# Fitting an antibody to a polyhydroxyalkanoic acid system protein

A surface rich in methionine poses a problem of fit. Its flexible, oily side chains offer few directional bonds, so a binder must cover them closely while accommodating the lysines and arginines nearby. Such was the largely helical site on this target, a polyhydroxyalkanoic acid system protein from Pontibacter, or possibly one domain of it.

Target sequence: MSKRALYTGVTPEAYNELKSKLQTYGMNLQGNSGRINEKGVNASFNYNPEAKSLEISDLSVGFPASMMISAESLMQRMSEMITKYGGRAEG

Starting antibody Fv: VH: QVQLQQPGAELVKPGASVKLSCKASGYGDTDDPANWVKQRPGQGLEWIGNVYMDGTYTNYNEKFKNKATLTVDTSSSTAYMQLSSLTSDDSAFYYCVRYNSPDQAYWGQGTLVTVSA VL: EIVMTQAAPSVPVTPGESVSISCRSSKSLELFPLVTLLNWFLQRPGQSPQLLIYRASDFASGVPDRFSGSGSETAFTLRTSRVEAEDVGVYYCMQGKDAYATFGSGTKLELK

Co-folded model of the target and the binder:
Amino acid sequence: MSKRALYTGVTPEAYNELKSKLQTYGMNLQGNSGRINEKGVNASFNYNPEAKSLEISDLSVGFPASMMISAESLMQRMSEMITKYGGRAEG
Amino acid sequence: QVQLQQPGAELVKPGASVKLSCKASGYGDTDDPANWVKQRPGQGLEWIGNVYMDGTYTNYNEKFKNKATLTVDTSSSTAYMQLSSLTSDDSAFYYCVRYNSPDQAYWGQGTLVTVSA
Amino acid sequence: EIVMTQAAPSVPVTPGESVSISCRSSKSLELFPLVTLLNWFLQRPGQSPQLLIYRASDFASGVPDRFSGSGSETAFTLRTSRVEAEDVGVYYCMQGKDAYATFGSGTKLELK
């Protein structure tokens, strides 16, 4: 089952810091929208700098990582990280 | 109750093939693949490969891609592993392993395959 | 392929003792901050393996709280306090980050 979340309050500066942090784990978010397909993680992202909103959608976790973490649990960890950079989860 | 049922033993001749079964029961509606693990007597664990229960994907350890063929019967929730061209090196326990959730990994009892002339 | 190393092939223990078992990986097992793709299994004599710890430090369902896991990146430790007879067996670490899973060689916990 795919997972979706929307975050607000993500300033352009926070978004750039978030991209840099994710790059240290091999997850490259190029530009403001696109798709991650790295290390068993698949997701779409869409950042709107005017609205300061970041949407993560269609999150799924593939083998072998799926043996150890669900998409729901990974989304929870993403929410914790994004909130640390000033984002607010909207549901 | 989550269970993976495997036959206890198979005695086979060199050069033959054997098809091992792993029947799942008690699982929720999940896409978690069935994994196969080899353990020679007194030795460690070696991952062979897996198959998704809807039959969409298989993944193989390169070492086993010419030895094992993984299939599934979705209607009976049964995963299969066929081992071909058997030699004495194939004599081992073969476990099926499936996660119901990340905190709940279930192993079958294993099938002891003995390759003997 | 990520190589999993368990340097100690066996650890002798006395019941009631605390013991630590080490595992190292050839590459970082961090998928995401605070998400470490390392599991610990116990194989008791004559039994199939049982999951003890997932994601380096989280308890599997039904596992006694005398077990704990720690570590990150490439170095990991399983600890059991007040060892009991039922804790005898071979402990394996397993990585879940690379293209397919790989196991450590195992560490046998045995009574003195």
């Amino acid at each position: 089952m795919s997972k979706r979340a929307l975050y607000t309050g993500v300033t352009p500066e926070a978004y750039n810091e978030l991209k840099s942090k994710l790059q240290t784990y091999g997850m490259n978010l190029q530009g403001n929208s696109g798709r991650i397909n790295e290390k068993g993680v698949n997701a779409s992202f869409n950042y709107n700098p005017e609205a300061k909103s970041l949407e993560i959608s269609d999150l799924s976790v593939g083998f072998p990582a799926s043996m150890m973490i669900s998409a729901e649990s990974l989304m929870q960890r993403m929410s914790e990280m994004i909130t640390k950079y000033g984002g607010r989860a909207e549901g | 109750q989550v269970q993976l049922q495997q036959p206890g033993a198979e005695l086979v001749k060199p050069g033959a093939s054997v098809k091992l079964s792993c029947k799942a029961s008690g699982y929720g509606d999940t896409d978690d693949p069935a994994n196969w693990v080899k353990q020679r007597p007194g030795q460690g664990l070696e991952w062979i490969g897996n198959v998704y229960m809807d039959g969409t994907y298989t993944n193989y350890n390169e070492k086993f891609k010419n030895k094992a063929t993984l299939t599934v019967d979705t209607s009976s929730s049964t995963a299969y592993m066929q081992l071909s061209s058997l030699t004495s090196d194939d004599s081992a326990f073969y476990y099926c392993v499936r996660y119901n959730s990340p905190d709940q990994a279930y192993w079958g009892q294993g099938t002891l395959v003995t390759v003997s002339a | 392929e990520i190589v999993m190393t368990q340097a100690a092939p066996s650890v002798p223990v006395t019941p009631g003792e605390s013991v630590s078992i080490s595992c190292r990986s050839s590459k970082s097992l961090e998928l995401f901050p605070l998400v470490t793709l390392l599991n610990w299994f116990l194989q008791r004599p004559g039994q199939s393996p049982q999951l003890l710890i997932y994601r380096a430090s989280d308890f599997a369902s039904g596992v006694p709280d005398r077990f704990s896991g720690s570590g990150s990146e490439t170095a990991f430790t399983l600890r059991t306090s007040r060892v009991e007879a039922e804790d005898v067996g071979v402990y394996y670490c397993m990585q879940g980050k690379d293209a397919y899973a790989t196991f450590g060689s195992g560490t046998k916990l045995e009574l003195k």

All structures and binding effects here, however believable, were computed and not measured. Binder residues are marked HC (heavy chain) or LC (light chain), and unmarked residues belong to the target. Numbering is sequential along each chain. Each trial edited the incumbent, the best design up to that point, and was compared with it.

## Trial 1: LC Pro33Gly

In CDR-L1, LC Pro33 rested against the target's Lys21, Tyr25 and Met81. Glycine left predicted binding essentially unchanged, and the incumbent stayed. The new residue only grazed Tyr25, but its neighbors rearranged: LC Phe32 traded Leu22 and Leu74 for Glu38 and Val41, while LC Leu34 reached Leu74. These contacts may have offset the losses.

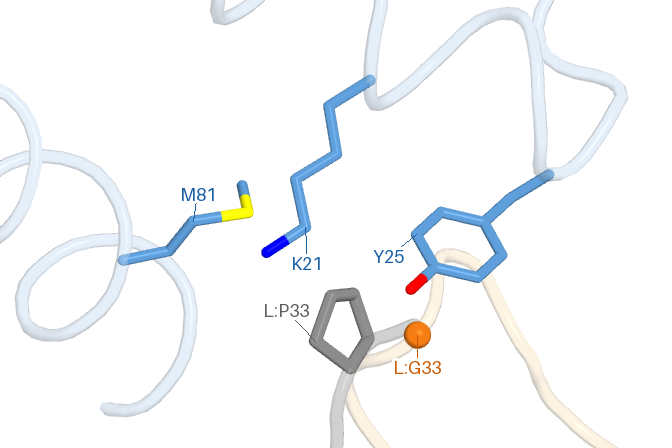
LC Pro33Gly near Lys21, Tyr25 and Met81, with the old side chain gray, the new one orange and target residues blue. These views use one predicted model apiece and draw its polar contacts as dashes; the description keeps to bonds found in a majority of the models.

## Trial 2: LC Leu37Lys

LC Leu37, also in CDR-L1, lay against the target's Ala65 and Met68. Lysine was predicted to diminish binding sharply and was rejected. No reliable pose emerged, plausibly because a charge at this nonpolar contact would lose water without gaining a partner.

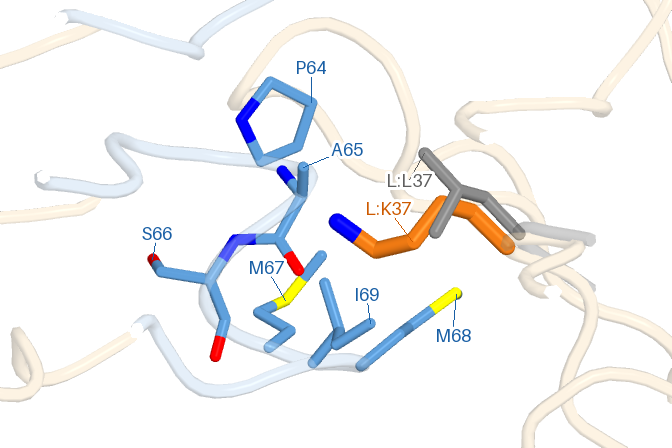
LC Leu37Lys overlaid on the earlier pose, beside target residues Pro64 through Ile69.

## Trial 3: HC Tyr99Ala

HC Tyr99 in CDR-H3 touched the target's Met67. The alanine variant was predicted to bind better and became the incumbent. Alanine made no lasting target contact itself, but LC Ala101 now met Met67. Removing the ring may have let the methionine settle closer to the light chain.

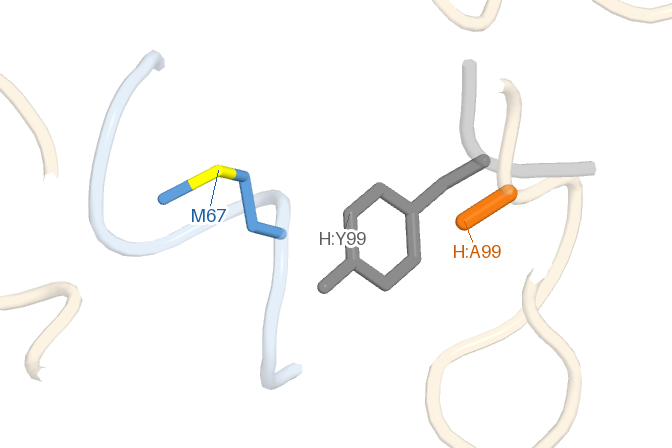
HC Tyr99Ala beside the target's Met67.

## Trial 4: HC Pro33Tyr

HC Pro33 in CDR-H1 had no persistent contact with the target. With tyrosine, predicted binding was about the same, so the edit was not kept. The new ring did reach the target's Phe63, but HC Trp47 and HC Asn59 already touched that residue, perhaps leaving little to gain.

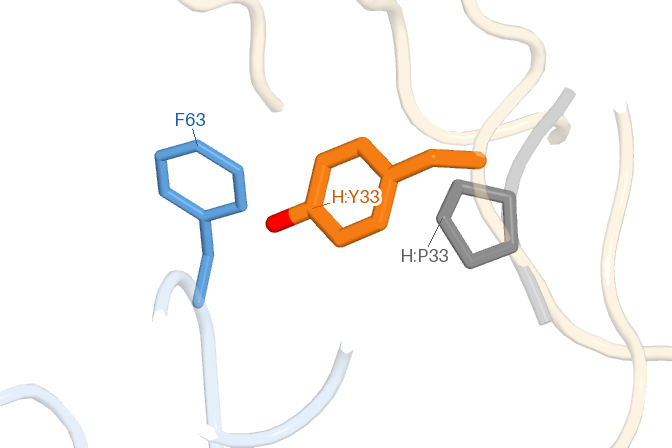
HC Pro33Tyr beside the target's Phe63.

## Trial 5: LC Leu38Gly

LC Leu38 in CDR-L1 only brushed the target's Met68. The glycine variant was a poorer predicted binder and was dropped. The faint contact survived, but LC Ala101 lost Met67. The leucine probably mattered indirectly, by supporting the loops around the two methionines.

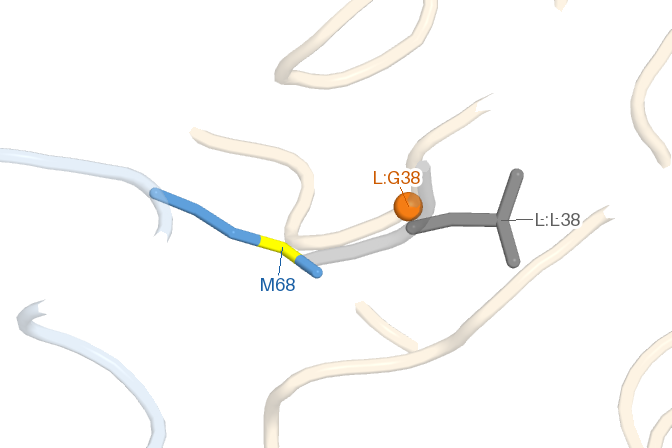
LC Leu38Gly near the target's Met68.

## Trial 6: LC Pro33Gly

The proline facing the target's Lys21, Tyr25 and Met81 was replaced again, now in the design carrying HC Tyr99Ala. This variant was predicted to bind far worse and was discarded. CDR-L1 contacts shifted as in trial 1, and HC Asn59 lost Phe63. Such similar changes hardly explained the different outcome, a warning that an edit tolerated in one background may not be tolerated in another.

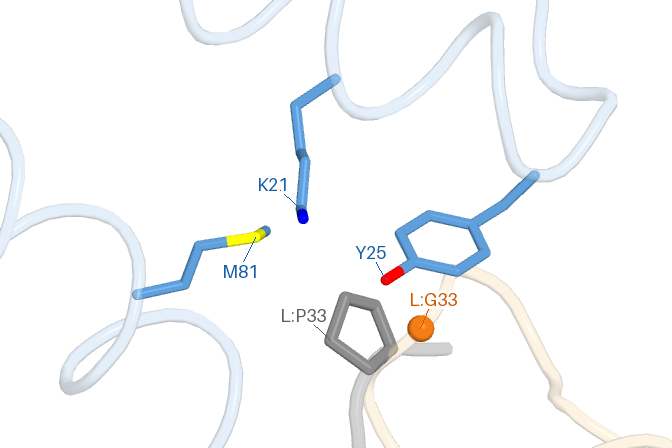
LC Pro33Gly near the target's Lys21, Tyr25 and Met81.

## Trial 7: LC Leu37Pro

Proline replaced the leucine covering the target's Ala65 and Met68. The edit was predicted to diminish binding severely, and the incumbent stood. The complex could not be modelled with confidence. Proline is uncharged, but it has less reach than leucine and may have distorted the backbone.

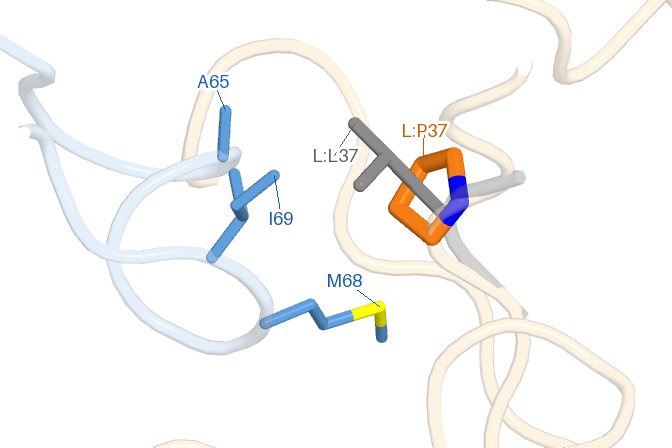
LC Leu37Pro overlaid on the earlier pose, near Ala65, Met68 and Ile69.

## Trial 8: LC Gln95Met

LC Gln95 in CDR-L3 made only glancing contact with the target's Met68. Methionine gave a much poorer predicted binder and was set aside. No dependable pose was found. So slight a contact could not explain the loss, but glutamine here often braces CDR-L3 through hydrogen bonds that methionine cannot replace.

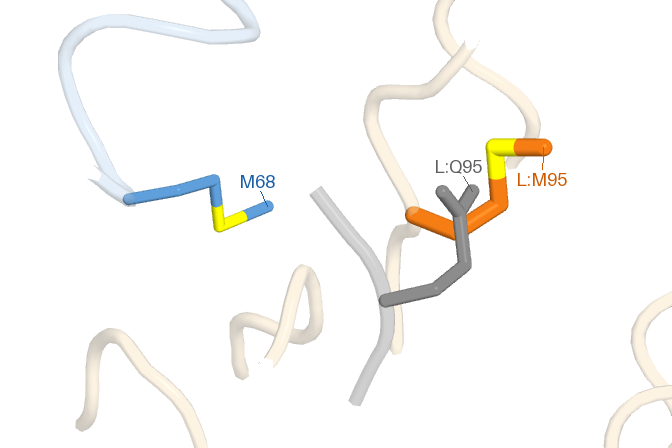
LC Gln95Met near the target's Met68.

## Trial 9: LC Leu38Lys

Lysine took the place of the leucine at the edge of the target's Met68. The variant was predicted to bind much worse and was rejected. Its placement on the target was uncertain. Together with the glycine result, this suggested that the position needed nonpolar bulk to support the binder's own structure.

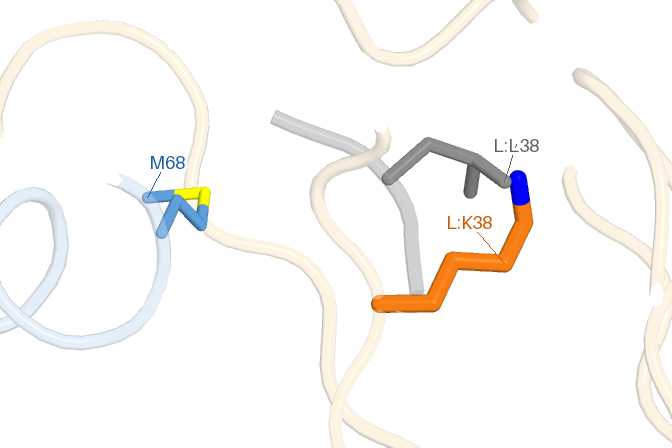
LC Leu38Lys near the target's Met68.

## Trial 10: LC Asn39Leu

LC Asn39, at the end of CDR-L1, pressed against the target's Met68. Leucine was predicted to diminish binding greatly, so asparagine remained. No convincing pose resulted. Although leucine would seem a natural partner for methionine, it may have crowded the space or removed hydrogen bonds within the antibody.

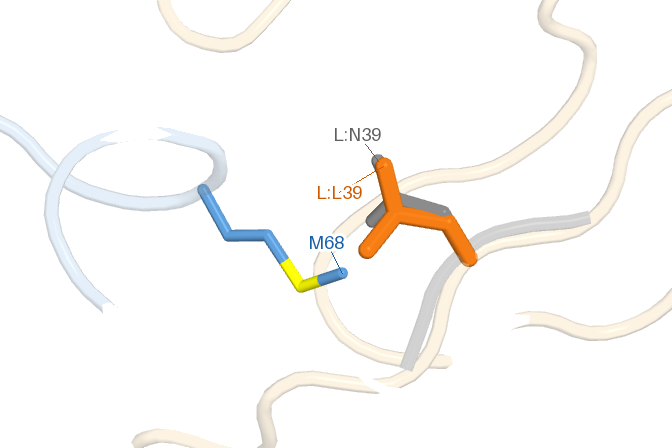
LC Asn39Leu overlaid on the earlier pose, beside Met68.

## Trial 11: LC Leu37Arg

Arginine was placed where leucine met the target's Ala65 and Met68. The result, a far poorer predicted binder, was not retained. Again there was no trustworthy pose. The lysine, proline and arginine results together suggested a need for a nonpolar side chain on an undistorted backbone.

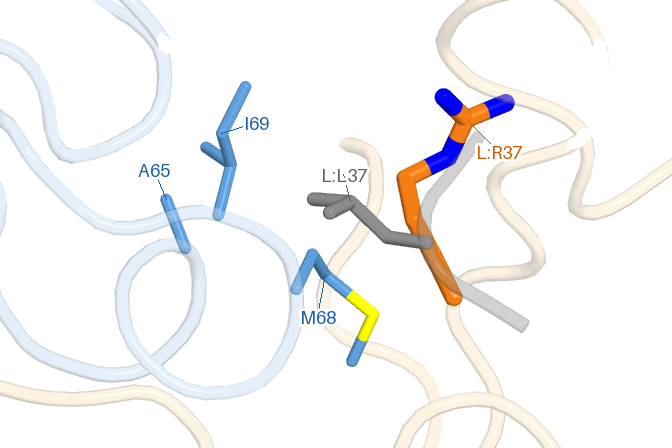
LC Leu37Arg near the target's Ala65, Met68 and Ile69.

## Trial 12: LC Asp98Leu

LC Asp98 in CDR-L3 lightly touched the target's Lys39 and Pro64. With leucine, the design was predicted to bind far worse, and the edit was abandoned. The model settled on no clear pose. Aspartate may have offered an attraction to Lys39, or help in shaping the loop, that leucine could not.

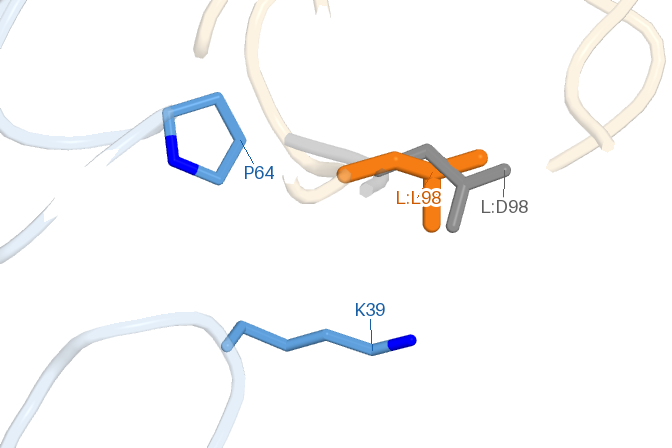
LC Asp98Leu overlaid on the earlier pose, near Lys39 and Pro64.

## Trial 13: LC Ala99Pro

LC Ala99 in CDR-L3 skimmed the target's Phe63 and Pro64. Proline made little difference to predicted binding and was not adopted. It kept both light contacts, while LC Tyr100 gained Phe63 and LC Ala101 lost Met67, changes that may have cancelled.

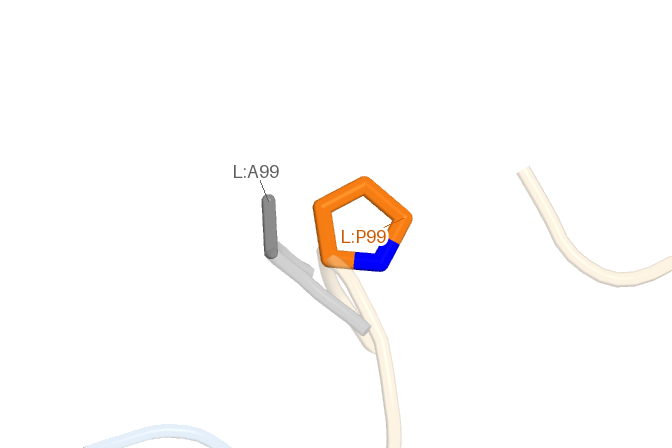
LC Ala99Pro, with no target residue close enough to be drawn.

## Trial 14: LC Arg55Tyr

LC Arg55 in CDR-L2 hydrogen-bonded to the backbone of the target's Met68 and lay against Met68 and Ile69, though close to the positive Arg77. Tyrosine was predicted to diminish binding drastically and was rejected. It yielded no reliable pose. The arginine's reach and hydrogen bond probably outweighed any charge repulsion.

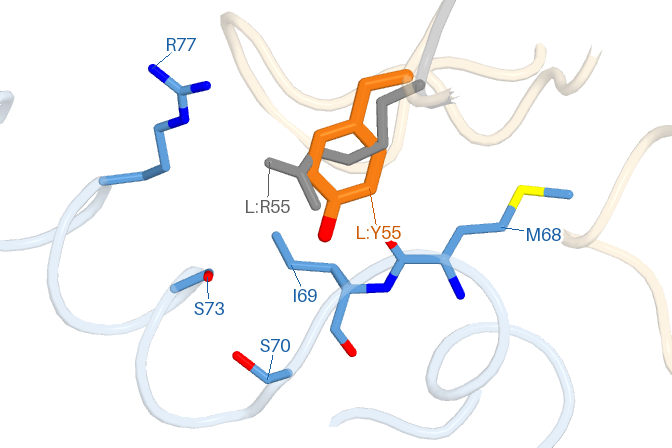
LC Arg55Tyr overlaid on the earlier pose, near Met68, Ile69 and Arg77.

## Trial 15: LC Phe32Arg

LC Phe32 in CDR-L1 sat among the target's Leu22, Met27, Leu74, Arg77, Met78 and Met81. The arginine variant was predicted to bind much worse and was discarded. Its pose was unresolved, likely because the edit put a positive charge into an oily pocket bordered by another arginine.

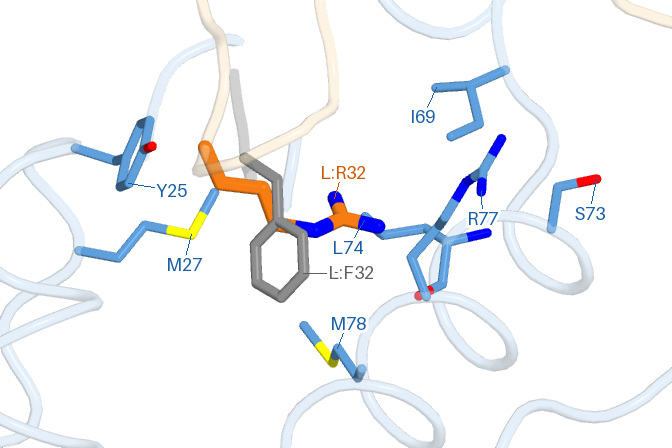
LC Phe32Arg overlaid on the earlier pose, near Met27, Leu74, Arg77 and Met78.

## Trial 16: LC Ala101Glu

LC Ala101 in CDR-L3 had touched the target's Met67 since trial 3. Glutamate made a poorer predicted binder, so alanine stayed. The new side chain held no steady target contact, presumably because a larger, charged group suited the space beside the methionine poorly.

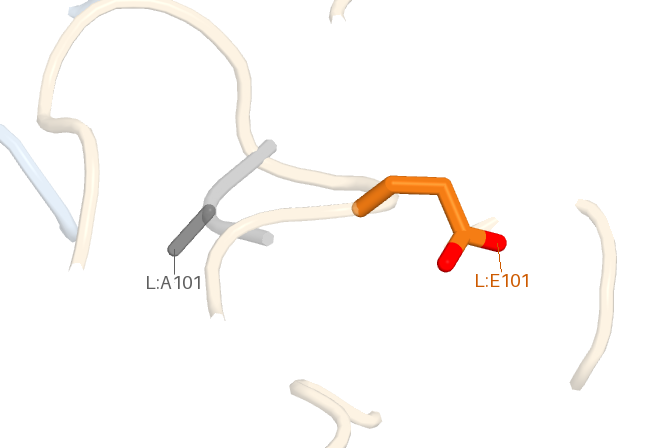
LC Ala101Glu, with the old binder overlaid on the new pose and no target residue close enough to be drawn.

## Trial 17: HC Pro102Gly

HC Pro102 in CDR-H3 leaned on the target's Met68 and Ile69. Glycine was predicted to boost binding, and this variant became the incumbent. Glycine had no stable contact, but HC Ser101 took over both partners and HC Trp47 reached Met67, while LC Arg55 lost its packing against Met68. A freer backbone probably allowed CDR-H3 to fit more closely.

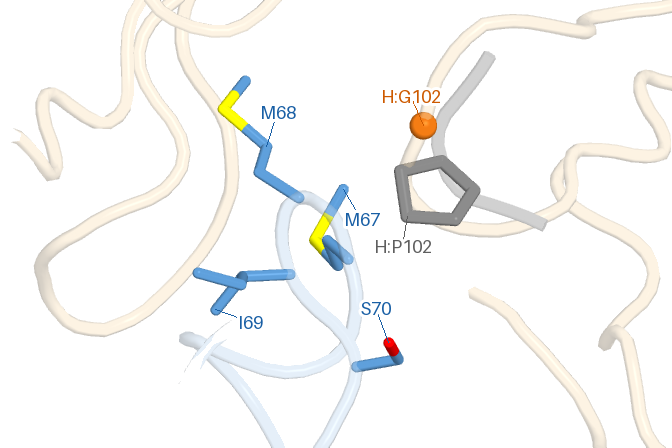
HC Pro102Gly near the target's Met67, Met68, Ile69 and Ser70.

## Trial 18: LC Phe32Leu

Leucine replaced the phenylalanine in the target pocket lined by Leu22, Met27, Leu74, Arg77, Met78 and Met81. The variant was a better predicted binder and took over as incumbent. Leucine retained only Met27 and Leu74, so more extensive packing was not the explanation. A smaller side chain that remained nonpolar may have fitted with less strain.

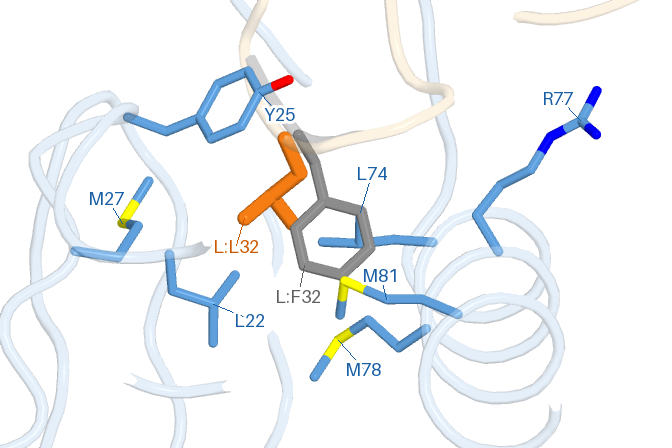
LC Phe32Leu among the target's Leu22, Tyr25, Met27, Leu74, Arg77, Met78 and Met81.

## The resulting design

The best design combined HC Tyr99Ala/Pro102Gly with LC Phe32Leu. It was predicted to bind far better than the starting antibody, with a confidently modelled interface.

Final sequence: VH: QVQLQQPGAELVKPGASVKLSCKASGYGDTDDPANWVKQRPGQGLEWIGNVYMDGTYTNYNEKFKNKATLTVDTSSSTAYMQLSSLTSDDSAFYYCVRANSGDQAYWGQGTLVTVSA VL: EIVMTQAAPSVPVTPGESVSISCRSSKSLELLPLVTLLNWFLQRPGQSPQLLIYRASDFASGVPDRFSGSGSETAFTLRTSRVEAEDVGVYYCMQGKDAYATFGSGTKLELK

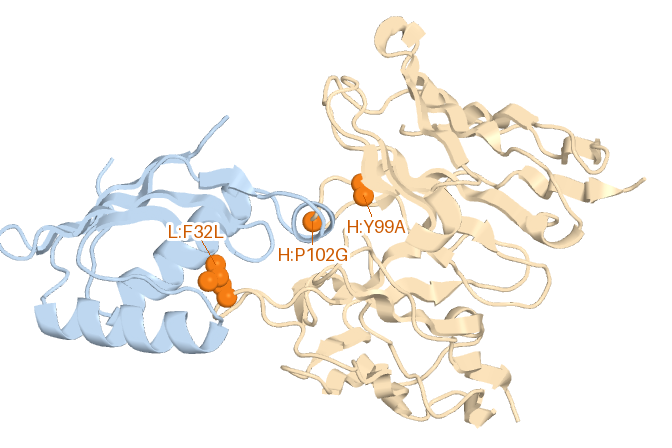
The final complex, with the target pale blue, the binder pale orange and the side chains that differ from the start as orange spheres.

## What the target wants from a binder

The predictions favored close, mostly nonpolar cover for the target segment from Phe63 to Ile69. In the final model, HC Trp47, HC Asn59 and LC Tyr100 met Phe63, while HC Trp47 and the small LC Ala101 met Met67. LC Leu37, LC Asn39 and LC Met94 surrounded Met68. In CDR-H3, small residues at HC 99 and HC 102 were preferred, apparently making room for their neighbors.

At the adjoining pocket around Met27 and Leu74, the predictions favored a medium-sized nonpolar residue at LC 32, with proline retained at LC 33 against Lys21, Tyr25 and Met81.

Polar groups complemented this packing. LC Arg55 hydrogen-bonded to the Met68 backbone, HC Ser101 to the backbones of Ser66 and Ile69, and HC Tyr52 to Ser66. LC Asp98 and LC Asp58 formed salt bridges with Lys39 and Arg77, respectively. Of these binder residues, only LC Arg55 and LC Asp98 were tested, and both were best left in place.

The predictions disfavored positive charge at LC 32, LC 37 and LC 38, glutamate at LC 101, proline at LC 37 and glycine at LC 38. They also disfavored nonpolar replacements for LC Asn39, LC Gln95 and LC Asp98. Even on this oily surface, the edits predicted to help all made a side chain smaller, which suggested that fit mattered more than added hydrophobic bulk.